# Side-chain replacements in a minibinder against a DUF3298 protein

The target is a DUF3298 domain-containing protein from Halomonadaceae.

Target sequence: MLRYSIGLTVISLLLLGGCQSSDDAPAEPLKLASIAVEKEYFAPGCQEAQCSTVTVSALMFPQSPELTDQLQKRLLTLAMGITEEGALPADGWDAYAQNFFELAEEDNRTAPGTMTSEALLEAKVYGQHNDLLILELESYVYHAGQAHGLPMTEFMVIDERLQRVVDPEDMLLEGQQEAFQALLDQAHQRWITELGHDEQFAVSWPLSENRNIAPLATAWEVKYNVYDIAPYAVGQPILTLPLDALEGIAKPRYLGK

Starting binder sequence: MSEEYRERRRRLREEMEKKKKEWLEMSDKKAFGTFFFTLSLADDGFAQKLVLDAFKEVKRLKA

Every structure and outcome described here is computed, and none is measured.

## Contacts along helices 2 and 3

The first design combines F32A in binder helix 2 with G45A in helix 3 and is likely, relative to the start, beneficial for binding. A32 keeps the phenylalanine's contact with target T83, while A45 rests against target P231, which glycine only grazes. Binder D28 also reaches target E84, and binder K49 gains a hydrogen bond to the backbone of target S204. Neither replacement can be credited alone, and both enter the running best.

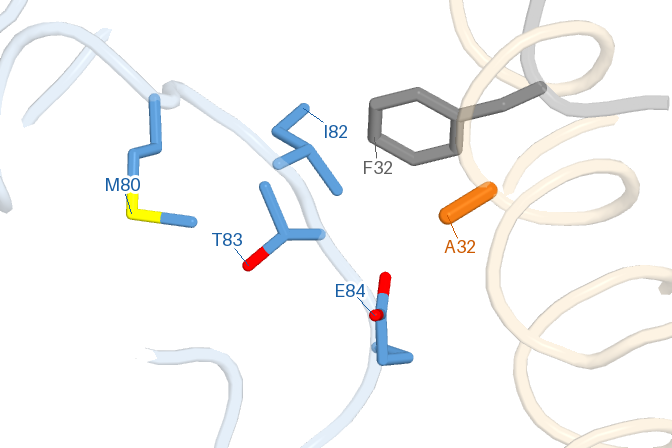
F32A beside target M80, I82, T83 and E84, with the old side chain gray, the new one orange and target residues blue. Each close-up shows one of several predicted models, with close polar atoms joined by dashes; some don't hold up in repeat predictions, and the text doesn't count them.

For D28P with K49T, the predicted binding verdict is strongly unfavorable. These positions previously meet target E84, S204 and W205, but the new binder cannot be placed reliably. Proline may disturb helix 2, or threonine may be too short to stand in for lysine on helix 3.

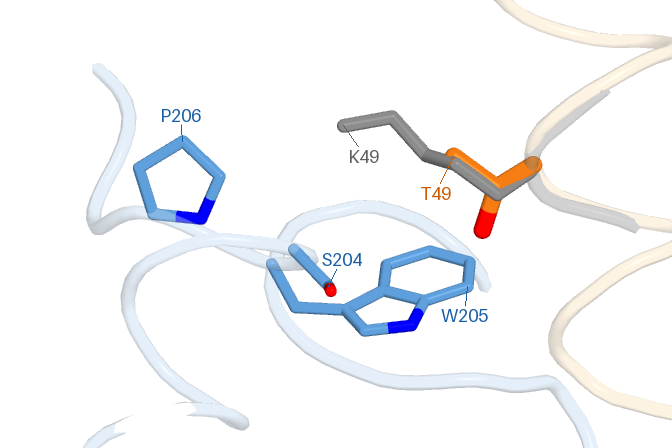
K49T laid onto the earlier design's pose, near target S204, W205 and P206.

Modeling suggests that F36A with L39W, both in helix 2, greatly loosens binding. In the running best, F36 lies against target Q146, H148, G149 and L150, and L39 against target Y227. No convincing complex remains, perhaps because alanine leaves a gap, tryptophan crowds its neighbors, or both.

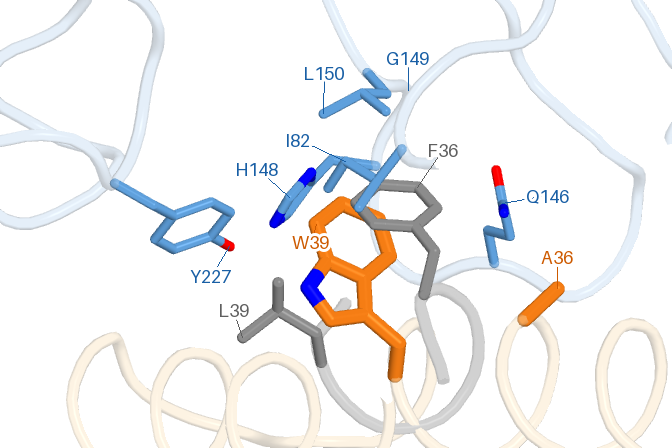
F36A and L39W among target I82, Q146, H148, L150 and Y227.

F37R is likely to be highly beneficial for binding. This helix 2 position keeps its packing against target loop residues G145 and Q146, and arginine adds a hydrogen bond to the G145 backbone. Binder S40 and L41 also settle against target A147. A flexible hydrogen-bond donor plausibly suits exposed loop backbone better than a phenyl ring does. R37 is carried forward.

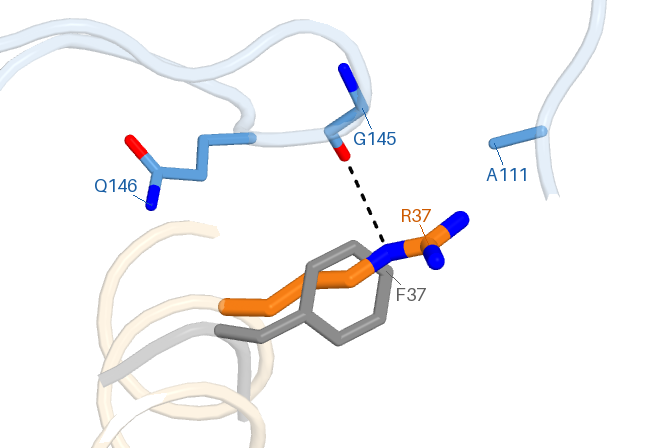
F37R with target A111, G145 and Q146.

Looking at F55Y in helix 3, the computed binding verdict is neutral. Phenylalanine has no persistent target partner here, and tyrosine merely brushes target T83 and E84. The hydrogen bond from binder R37 to target G145 disappears without evident cost, so that bond may not be the whole of arginine's advantage. F55 stays.

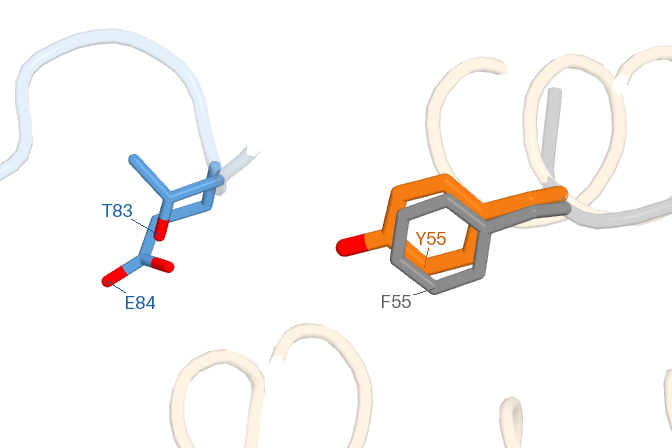
F55Y near target T83 and E84.

## Helix 2 against target H148 and Y227

The modeled complex suggests that S40F loosens binding considerably. Serine fits against target A147 and H148 and hydrogen-bonds to the A147 backbone. Phenylalanine gives up that bond and spreads across target Q146, H148, L150 and Y227. Meanwhile, binder F36 trades target Q146 and G149 for I82, and binder A32 leaves target T83. The ring's new contacts apparently cannot repay the lost bond and disturbed packing, and S40 is retained.

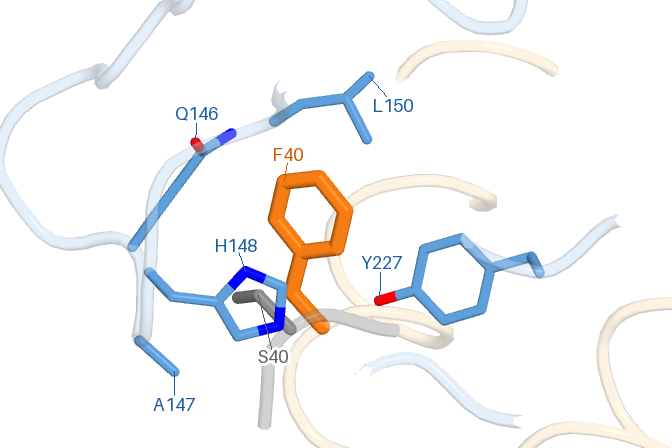
S40F among target Q146, A147, H148, L150 and Y227.

Together, A32N, R37F, S40W and Q48M are likely very detrimental to binding. The binder has no dependable position on the target. In the running best, A32 meets target T83, while R37, S40 and Q48 hydrogen-bond to the target backbone at G145, A147 and Y232, respectively. Losing these polar side chains is a plausible cause, although their individual shares are unknown.

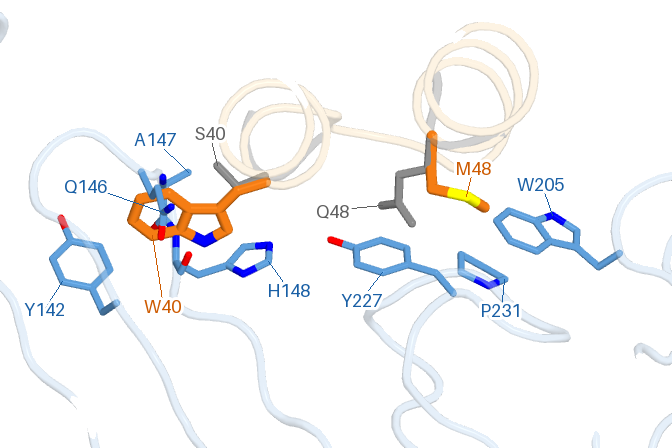
S40W and Q48M laid onto the earlier design's pose, with target A147, H148, W205, Y227 and P231.

For L39W with K49L, the predicted verdict on binding is strongly unfavorable. L39 ordinarily contacts target Y227, and K49 lies along target S204 and W205, but this design yields no trustworthy complex. As in the earlier design containing W39, a second replacement obscures the effect of tryptophan itself.

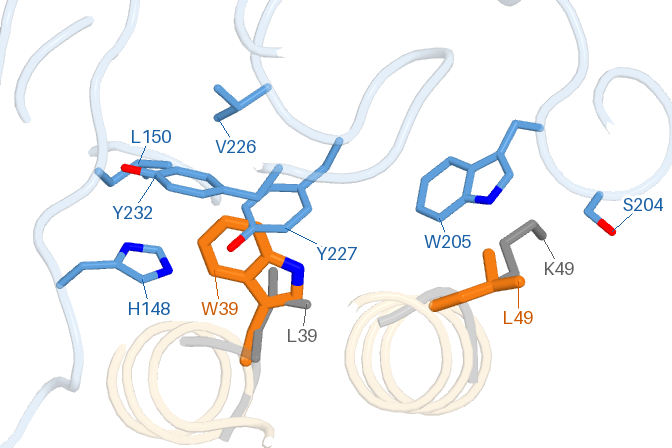
K49L and L39W laid onto the earlier design's pose, near target H148, S204, W205 and Y227.

Modeling indicates that L39F alone sharply weakens binding. Leucine's contact with target Y227 gives way to an uncertain placement of the whole binder. This isolated replacement suggests that position 39 lacks room for an aromatic ring, which also fits both tryptophan designs. The running best is unchanged.

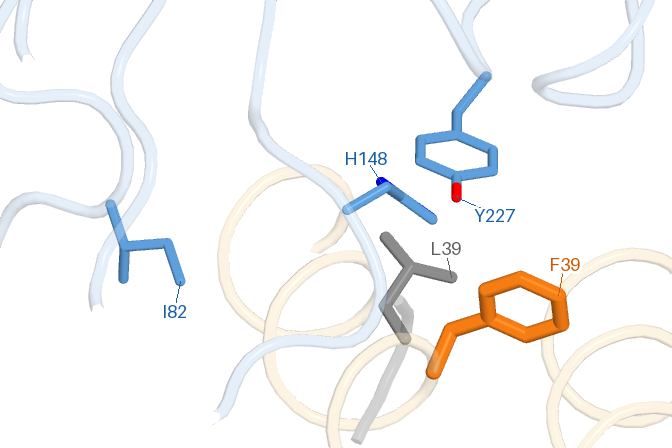
L39F with target I82, H148 and Y227.

F36L is likely, relative to the running best, beneficial for binding. Phenylalanine contacts target Q146, G149, L150 and Y227, whereas leucine turns to I82 and T83 on another target loop. Binder K29 additionally reaches target L103, and binder F55 reaches target T83. A smaller side chain that remains hydrophobic may let the helices seat more comfortably. L36 joins the running best.

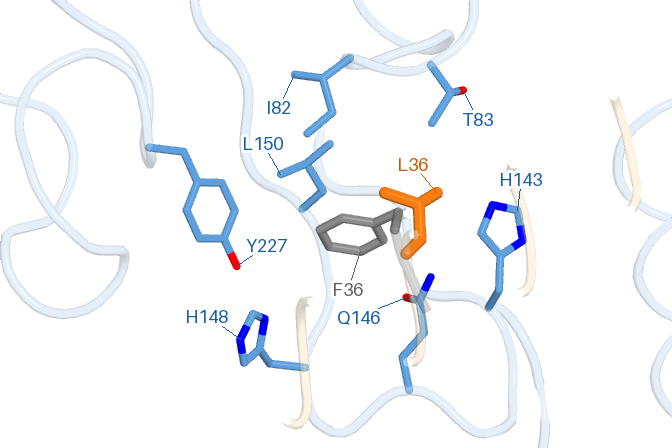
F36L among target I82, T83, Q146, L150 and Y227.

## Helix 3 beside target W205 and P231

For A45G, the expected effect on binding is neutral. Alanine nestles against target W205 and P231, while glycine only skims them, and binder K29 loses target L103. The methyl group seems dispensable here, hinting that F32A mattered more in the first design, although the background differs. A45 remains in the running best.

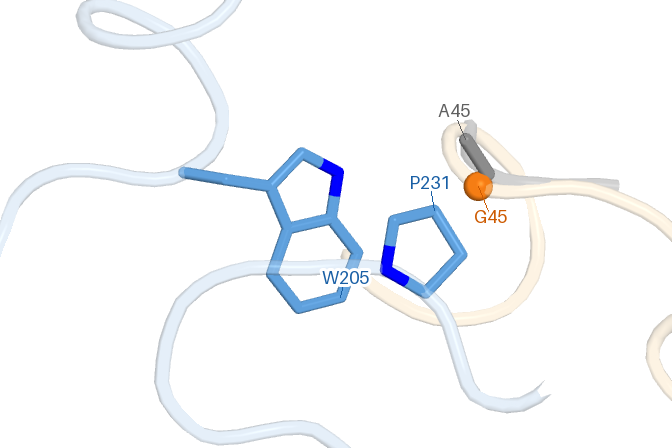
A45G beside target W205 and P231.

The modeled complex suggests that A45Y loosens binding. Tyrosine keeps the contact with target P231 but loses that with W205. Since glycine and alanine fare alike, this site probably prefers a small residue, and tyrosine is not adopted.

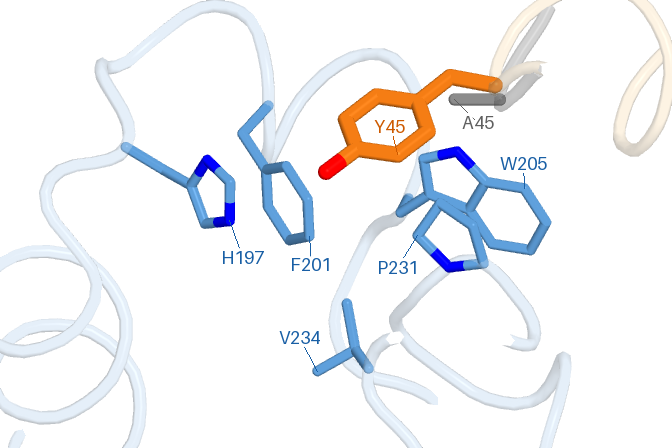
A45Y with target H197, F201, W205, P231 and V234.

## The target-facing side of helix 2

The combination of Y5E, G33R, L39V and A45G is likely beneficial for binding. Where G33 has no lasting contact, arginine lies against L103 and forms a salt bridge with D107, both in a target helix. V39 preserves the contact with target Y227 using less bulk, G45 scarcely reaches target W205 and P231, and position 5 in helix 1 has no regular target partner before or after. Binder D28 and F55 pick up target E84 and I82, respectively, while binder K29, F35 and L36 lose target L103, T83 and I82.

The salt bridge is an attractive explanation, but no design isolates it. All four replacements pass into the running best.

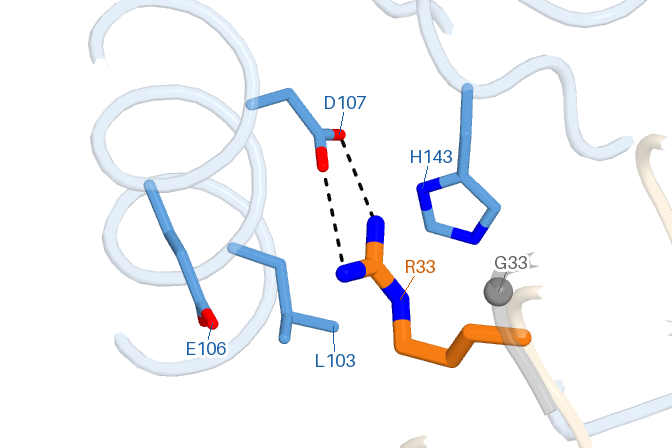
G33R with target L103, E106, D107 and H143.

Looking at S40F in this new background, the predicted binding verdict is again strongly unfavorable. Serine still bonds to the backbone of target A147 and touches H148, whereas the phenylalanine design finds no credible bound arrangement. The smaller residues now at binder positions 36 and 39 do not appear to make the ring acceptable.

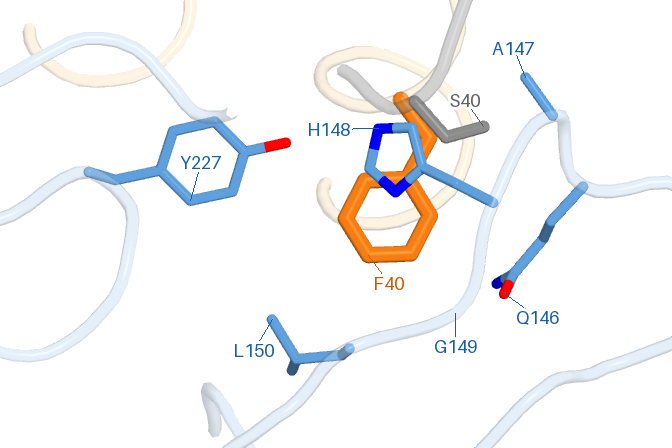
S40F near target Q146, A147, H148, G149, L150 and Y227.

The modeled complex suggests that A32L with R33E greatly loosens binding. The binder shifts: position 32 leaves target T83 for glancing contact with H143 and Q146, and position 33 exchanges target L103 and the D107 salt bridge for Q146. Binder L41 and F55 lose target A147 and I82, respectively. Glutamate may be repelled by target D107, and leucine may restore unwelcome bulk at position 32, but the effects cannot be separated. Neither replacement is kept.

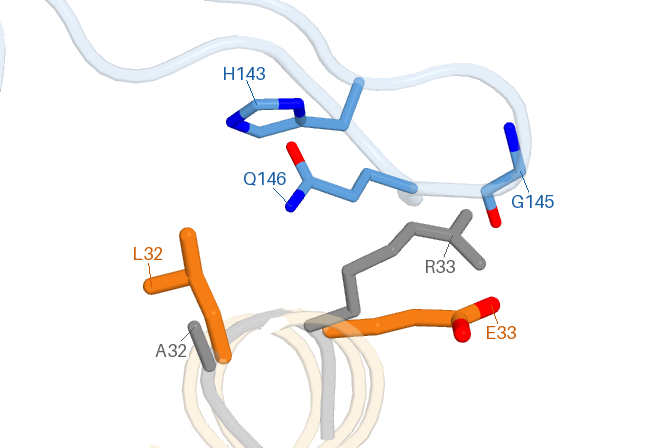
R33E and A32L near target H143, G145 and Q146, with the old binder laid onto the new pose.

## The interface as a whole

The best design overall differs from the start by Y5E, F32A, G33R, F36L, F37R and L39V. It is predicted to bind far better than the start, and its interface is modeled with confidence.

Best binder sequence: MSEEERERRRRLREEMEKKKKEWLEMSDKKAARTFLRTVSLADDGFAQKLVLDAFKEVKRLKA

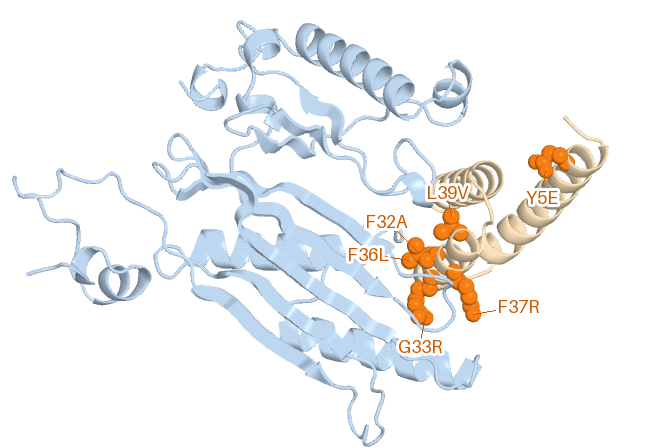
The whole final complex, with the target pale blue, the binder pale orange and side chains that differ from the start as orange spheres.

On binder helix 2, the predictions favor compact nonpolar side chains: alanine at 32 against target T83, leucine over phenylalanine at 36, and valine or leucine at 39 against target Y227. They favor polar residues facing the target's loop backbone, with arginine at 37 beside G145 and Q146 and serine at 40 bonded to A147. Arginine at 33 complements target D107, although its support comes only from combined replacements.

On helix 3, the predictions favor glycine or alanine at 45. The best model also keeps binder Q48 bonded to the backbone of target Y232, binder K49 and L52 against target W205, and binder F55, with F35 from helix 2, against target I82, though the individual worth of these contacts is not established. The predictions disfavor aromatic rings at binder positions 39 and 40 most clearly, and tyrosine at 45 less severely. With less certainty about which replacement is responsible, they also disfavor proline at 28, larger residues at 32, an acid at 33, alanine at 36, and the loss of Q48 or K49.